The target was a Knr4/Smi1-like domain-containing protein from Bacillales.

Target sequence: MQEINWLSPSEYKELSNKDINAVENKMKVAFPSDYKEIVKKYQGCVPLDKNVVEIGSFKESFNFLLTIESDEYIGILEVYDSIQDRLVENVIPFANDPGGNFYCFDYRDSSEPKIVFWDHEEAYTNPEKALIYVCENFTELINGLRPLKEDEE

Starting minibinder sequence: MRVRILKSNADVAIVRVESDDGSYFRIFHFRREDGRLVLLNHSVLPRRPPSRGLREDLREAVRFLREAGEEVAETRLR

Co-folded model of the target and the binder:
């Protein structure tokens, strides 16, 4: 997994397995081990230098990992509660872009989830069409992060 | 608009701007550089489509920070 320069809050506190398990129980899923290892350290953290995700022929920003804890930031439970009426079952948000879209674990076909991108504007009319395949797992997502190119601004 | 500072320390300031009807909120993440806050990123959680634009909500966040005594650098949105 490539090394990411995560910007954290100044008060760093590593999450416990119990903190993660509480969210897993509410969502009725098992999060991937590679994701859990990262989110314990970097919940709510922003990748400083490598924040572009390639999605087929287009690209999106990776903003930050959603928080595990409920703290009025943007957390998994709060996001799920806010978007579940426009989200097909067995799809769980775990990161965002700046525009209110979400990277999600897609458990529809396997207990080992692939990564999909949820487009909030499309979801208002067609939740099934709102999900776009990104990659096979969290490690692939992180390894695929790249800098914004100067000509992409 | 309801504005709150969620965190402010030597490295960052994080500001939440929420619509009065609760239909959406934005988070503005600032990094502290040489005694000034510089916008790092922004995000939105829309329960419904935002009624106000990003630039308007950012101006509210910056105004709030400056009223709290912060020096905020000129902001460029991408």
């Amino acid at each position: 997994m490539q090394e990411i320069n995560w910007l954290s809050p100044s008060e760093y506190k590593e999450l416990s397995n119990k903190d993660i398990n509480a969210v897993e129980n509410k969502m009725k899923v098992a999060f991937p081990s590679d994701y859990k290892e990262i989110v314990k350290k970097y919940q709510g953290c922003v990748p400083l230098d490598k924040n572009v995700v390639e999605i087929g022929s287009f690209k999106e920003s990776f903003n930050f990992l959603l928080t595990i804890e409920s703290d009025e930031y943007i957390g998994i439970l709060e996001v799920y509660d806010s978007i579940q009426d426009r989200l097909v079952e067995n799809v769980i948000p775990f990161a965002n872009d700046p525009g209110g879209n979400f990277y999600c674990f897609d458990y529809r076909d396997s207990s080992e989830p692939k990564i999909v991108f949820w487009d909030h504007e499309e979801a208002y009319t067609n939740p099934e069409k709102a999900l776009i395949y990104v990659c096979e797992n969290f490690t692939e997502l992180i390894n695929g992060l790249r800098p914004l190119k100067e000509d992409e601004e | 608009m309801r504005v709150r500072i969620l965190k402010s320390n030597a490295d960052v300031a994080i500001v939440r701007v929420e619509s009065d009807d609760g239909s959406y909120f934005r988070i503005f993440h600032f990094r502290r550089e040489d005694g000034r806050l510089v916008l790092l990123n922004h995000s939105v959680l829309p329960r419904r489509p935002p009624s106000r634009g990003l630039r308007e909500d950012l101006r509210e966040a910056v105004r709030f920070l400056r009223e709290a005594g912060e020096e905020v650098a000129e902001t460029r949105l991408r």

All structures and effects on binding below were computed, so they are plausible estimates rather than measurements.

## Candidate 1: I14Y, R16E, R48V

On binder strand 2, I14 rested against target Y73 and R16 hydrogen-bonded to the target E72 backbone, while loop residue R48 grazed target Y124. Predicted binding was far weaker, and the binder could not be placed reliably. E16 may have been repelled by target E72, but no mutation was tested alone.

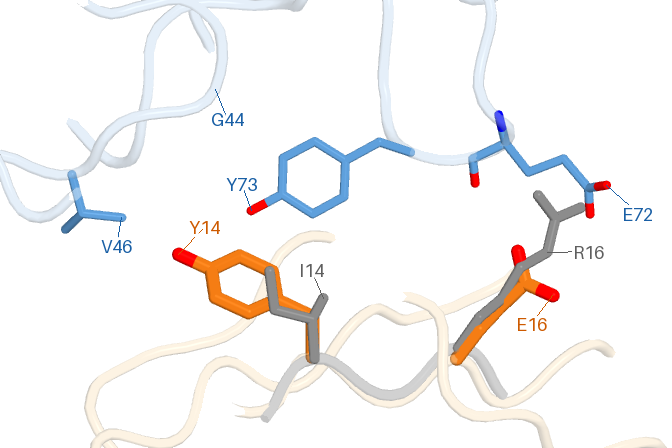
I14Y and R16E, overlaid on the earlier pose near target V46, E72 and Y73, with old side chains gray, new ones orange and target residues blue. Throughout, dashed lines are the polar contacts of just the one model drawn; the discussion ignores those that don't recur across predictions.

## Candidate 2: R16Q, H42Q

Binder R16 bonded to the target E72 backbone, and the backbone of H42, on strand 4, to target N63. The pair was expected to reduce affinity greatly. No dependable pose emerged. Losing a positive charge beside E72 was a possible cause, though H42Q could have contributed.

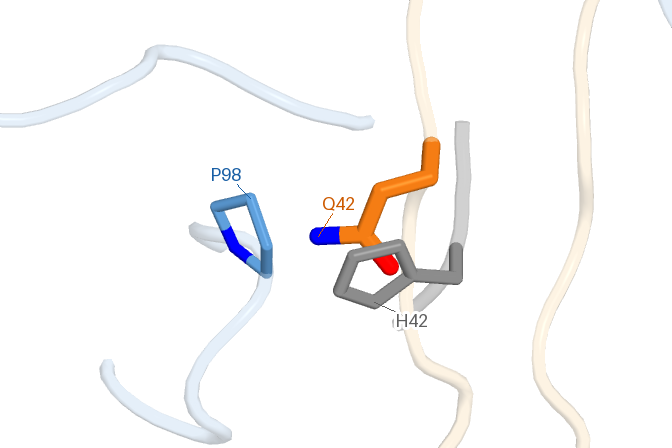
H42Q with target P98.

## Candidate 3: K7E

On binder strand 1, K7 only brushed target P9 and E11. The mutation was predicted to diminish binding. E7 leaned on P9 but lay near the like-charged E11, and binder hydrogen bonds to target Y73 and P98 disappeared. Repulsion may have shifted this particular interface.

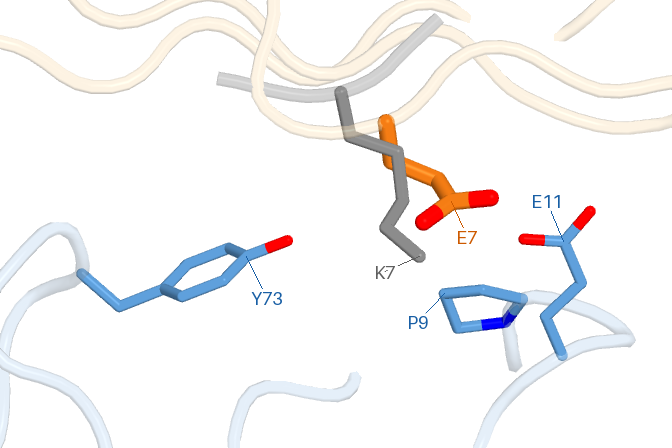
K7E with target P9, E11 and Y73.

## Candidate 4: L40D

Binder L40, on strand 4, nestled against target L7 and L48. With aspartate, predicted binding was much weaker. The pose became uncertain, probably because a carboxylate is costly to bury against leucines.

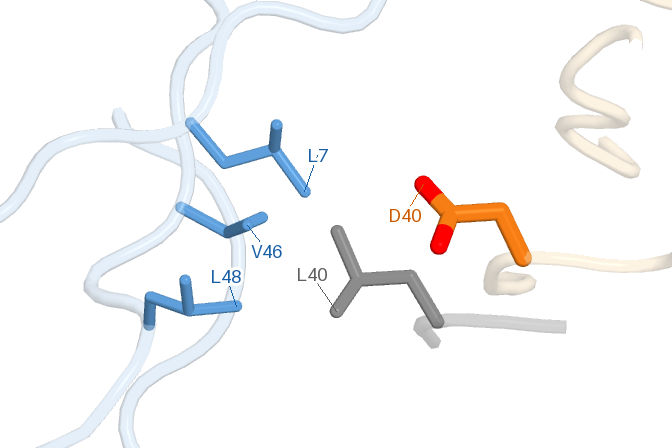
L40D with target L7, V46 and L48.

## Candidate 5: L45Y

Binder L45, further along strand 4, sat among target V79, S82 and F102. This candidate was far inferior by the score. Y45 touched target Y73 instead, and binder R4 and R16 lost their bonds to target E72. The ring was probably too bulky for the leucine's site.

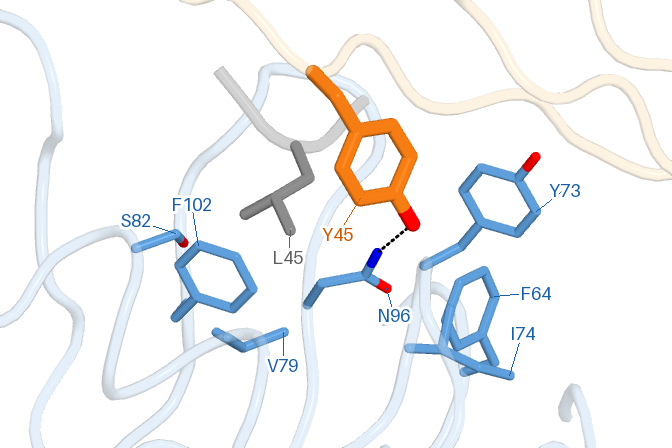
L45Y with target Y73, V79, S82 and F102.

## Candidate 6: K7E, V44T

Binder K7 lay at the rim, while V44 on strand 4 touched target G99 and shared a backbone hydrogen bond with target P98. Together the mutations were expected to reduce affinity. T44 kept the bond but lost G99, and E7 skimmed target S10. Since K7E alone had also scored lower, the threonine's effect was unclear.

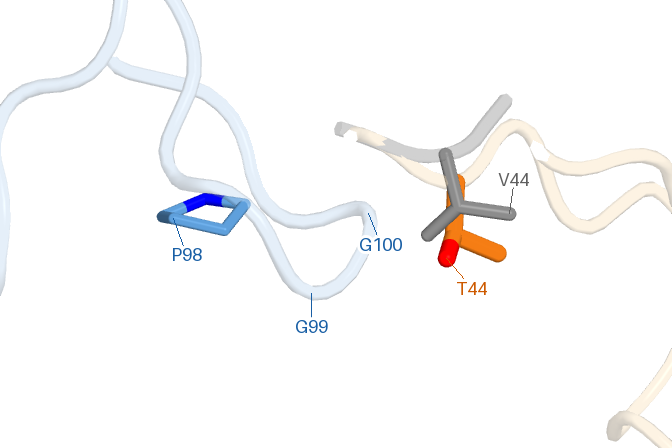
V44T with target P98, G99 and G100.

## Candidate 7: L40V

Binder L40 bridged target L7 and L48. Valine made predicted binding weaker. It retained L7 but no longer reached L48, suggesting that length mattered here as well as hydrophobicity.

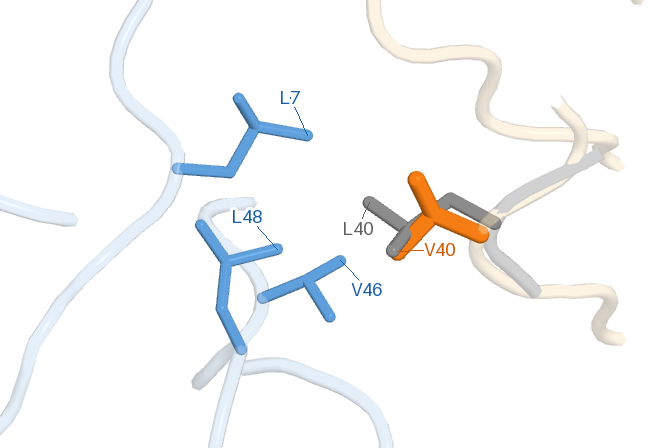
L40V with target L7, V46 and L48.

## Candidate 8: R4H, R47L

Binder R4, on strand 1, formed a salt bridge with target E72. Loop residue R47 formed another with target D81 and hydrogen-bonded to target S82. The substitutions were predicted to diminish binding sharply, leaving no trustworthy pose. Removing both charge pairs was the likely reason, although their shares could not be separated.

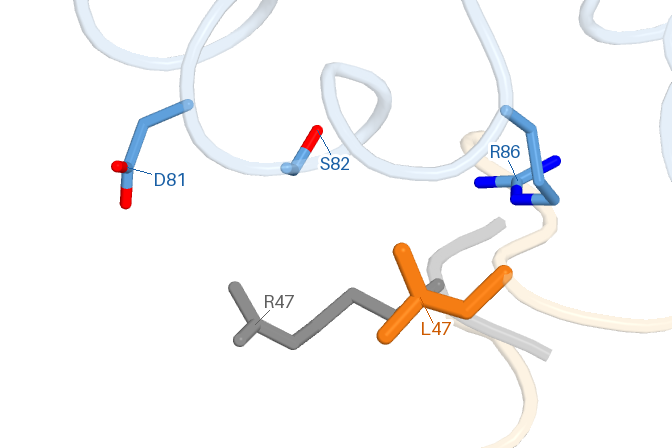
R47L with target D81, S82 and R86.

## Candidate 9: R16Y, I27R

Binder R16 bonded to the target E72 backbone, and I27, on strand 3, covered target Y73 and I74. The result was inferior by the score. Y16 traded its hydrogen bond for contact with Y73, and R27 kept only I74. Either the lost bond or a charge on this nonpolar patch could have been responsible.

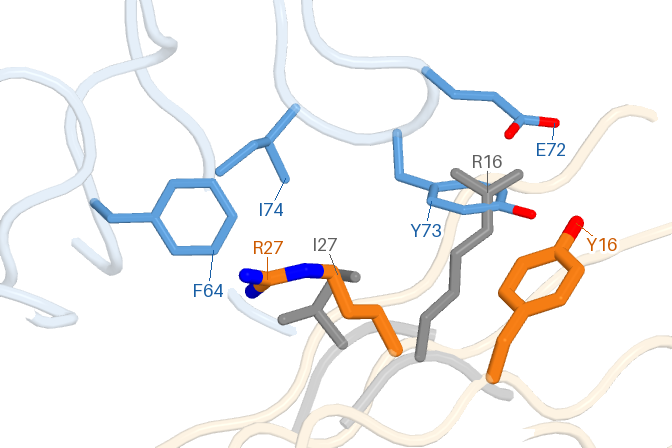
I27R and R16Y with target E72, Y73 and I74.

## Candidate 10: H29L, N41R, V44I

Binder H29, on strand 3, hydrogen-bonded to target Y73, and N41, on strand 4, to target N63. Binder V44 met target P98 and G99. The combination was expected to enhance affinity and became the best design so far. L29 settled against target P9 and V46, while R41 lay along V46 and bonded to the target P47 backbone. I44 kept G99 but lost the P98 bond. Better coverage around V46 plausibly outweighed the lost hydrogen bonds, though no mutation was isolated.

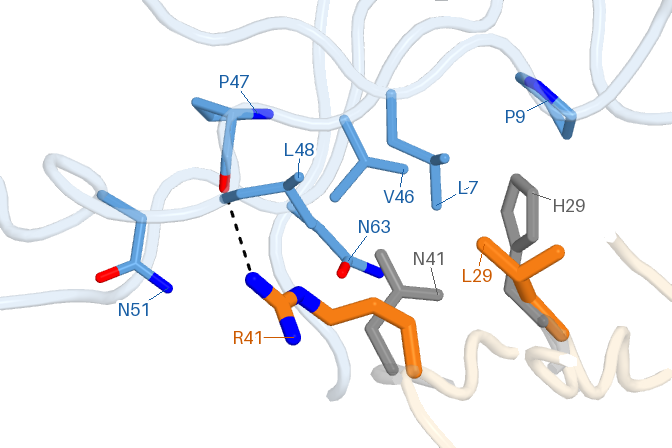
N41R and H29L with target P9, V46, P47 and N63.

## Candidate 11: L29V, L40R

In the updated binder, L29 contacted target P9 and V46, and L40 contacted target L48. Predicted binding fell steeply. V29 only grazed target P9 and F64, and R40 found no stable partner. Both positions had lost nonpolar contact, which probably explained the decline.

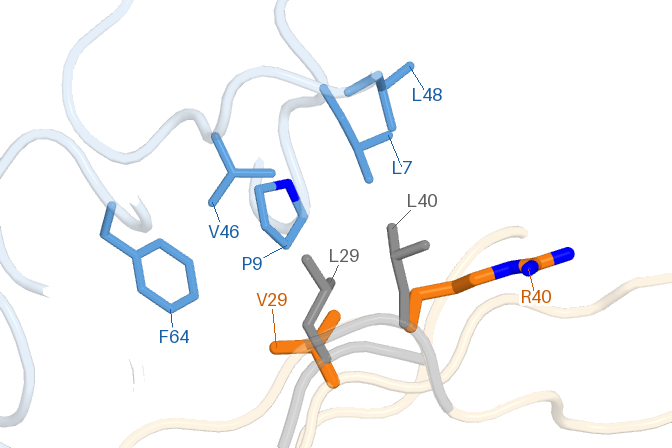
L29V and L40R with target P9, V46, L48 and F64.

## Candidate 12: L45M, P46L, R78H

Binder L45 touched target E78, V79, S82 and F102. Its strand neighbor P46 met target H120 and made a backbone hydrogen bond to target R86, while the binder's terminal R78 brushed target L148 and E153. Predicted binding was essentially unchanged, and the mutations were not kept. M45 retained V79 and F102, L46 retained H120 without the R86 bond, and H78 made no lasting contact. Flexible nonpolar replacements seemed tolerable, although opposing effects could have cancelled.

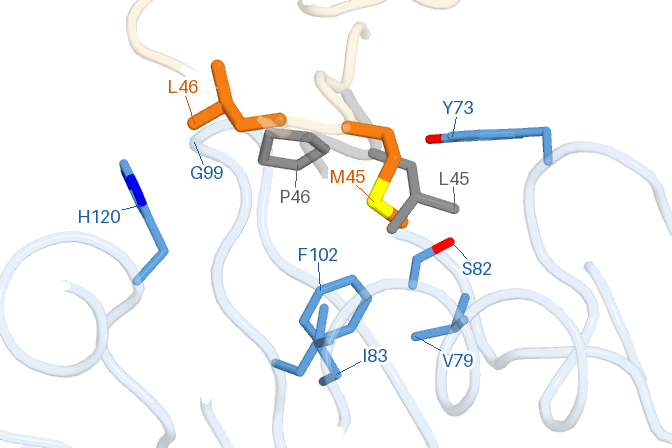
L45M and P46L with target V79, S82, F102 and H120.

## Candidate 13: I27L, P49K

Binder I27 spanned target Y73 and I74, and loop residue P49 rested on target Y124. These mutations were expected to reduce affinity. L27 lost I74, and K49 hardly reached Y124. Poorer shape matching at either site could have accounted for this.

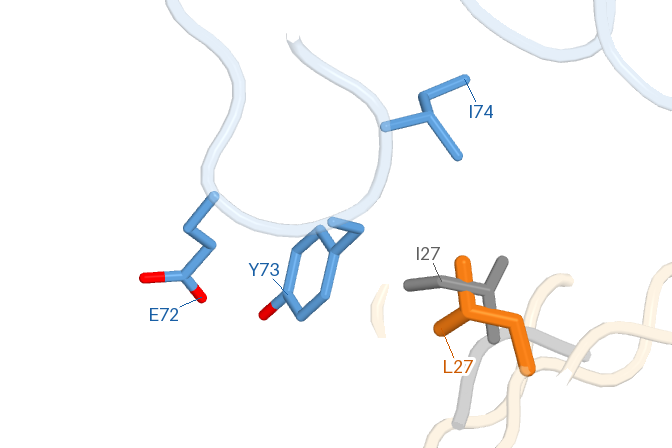
I27L with target E72, Y73 and I74.

## Candidate 14: I14V, I44V

Binder I14 touched target P9 and Y73, and I44 touched target G99. The candidate was superior by the score and became the best design so far. V14 kept Y73, the restored V44 kept G99, and binder V12 gained contact with target L7. Smaller strand-favoring residues may have eased the fit, but the contacts offered no clear explanation.

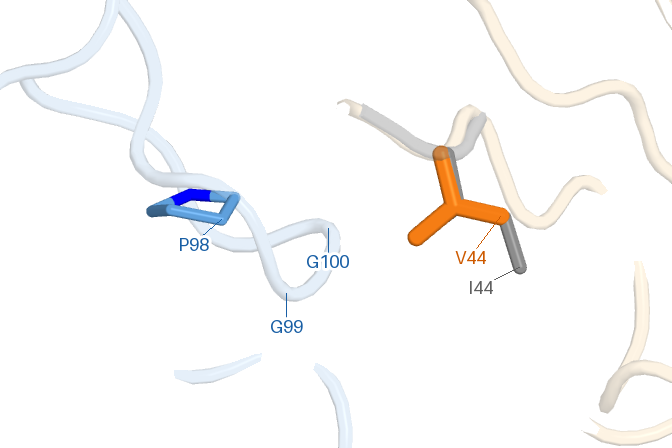
I44V with target P98, G99 and G100.

## Candidate 15: P46M

Binder P46 lay against target G100 and H120, with its backbone bonded to target R86. Methionine was predicted to boost binding and was carried forward. M46 preserved the H120 contact and R86 bond but lost G100, so added contacts did not explain the gain. Replacing proline may have relaxed the strand, although leucine had brought no net gain alongside other mutations.

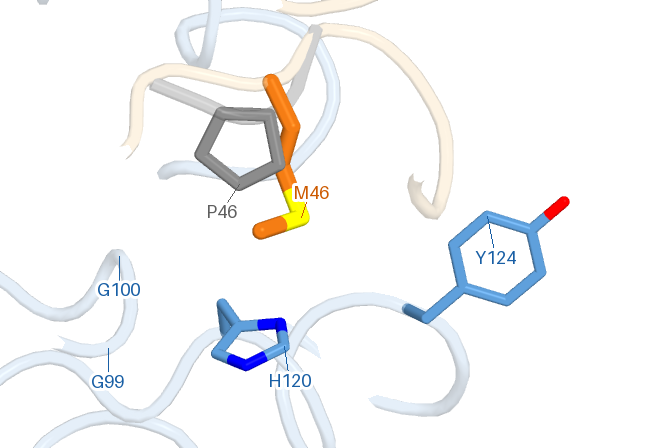
P46M with target G100, H120 and Y124.

## Candidate 16: K7E

Binder K7 now rested against target S10. Reversing its charge left predicted binding about the same, and lysine was retained. E7 also contacted S10, without the close approach to target E11 seen in candidate 3. The earlier penalty therefore seemed to depend on the surrounding interface.

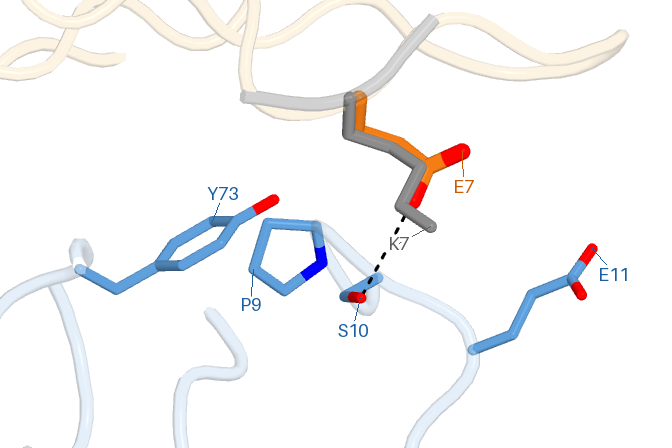
K7E with target P9, S10, E11 and Y73.

## The resulting design

Candidate 15 was the best overall, carrying I14V, H29L, N41R and P46M. Its interface was modelled with confidence, and its predicted binding was far stronger than that of the starting binder.

Final sequence: MRVRILKSNADVAVVRVESDDGSYFRIFLFRREDGRLVLLRHSVLMRRPPSRGLREDLREAVRFLREAGEEVAETRLR

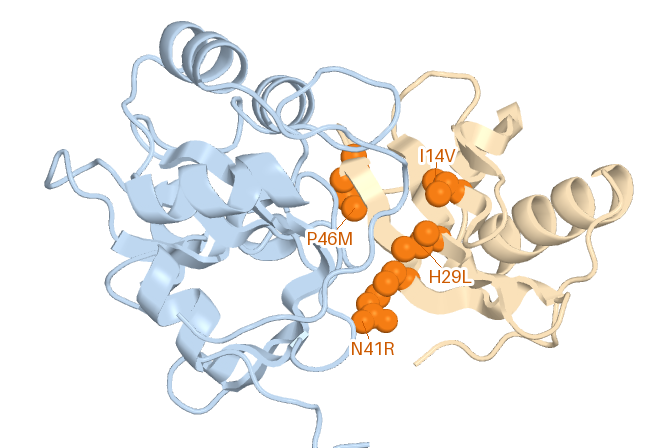
The final complex, with the target pale blue, the binder pale orange and side chains that differ from the start as orange spheres.

## What the predictions favored

The predictions favored a binder sheet with well-fitted nonpolar side chains. The clearest evidence came from L40 against target L48 and L45 against target V79 and F102. The best design also placed V14 and I27 on the target's Y73 and I74 patch, L29 on target P9 and V46, V44 on target G99, M46 on target H120 and P49 on target Y124.

Binder arginines supplied key polar contacts: R4 and R16 at target E72, R47 at target D81, and R41 at the target P47 backbone. The binder backbone at positions 42 and 46 bonded to target N63 and R86. Support for these arginines came only from combined mutations.

The predictions argued against a charged or shorter residue at binder position 40 and tyrosine at 45, while glutamate at 7 was neutral at best. More tentatively, they disfavored shortening L29, altering I27 or P49, and removing the arginines that faced the target's acidic residues.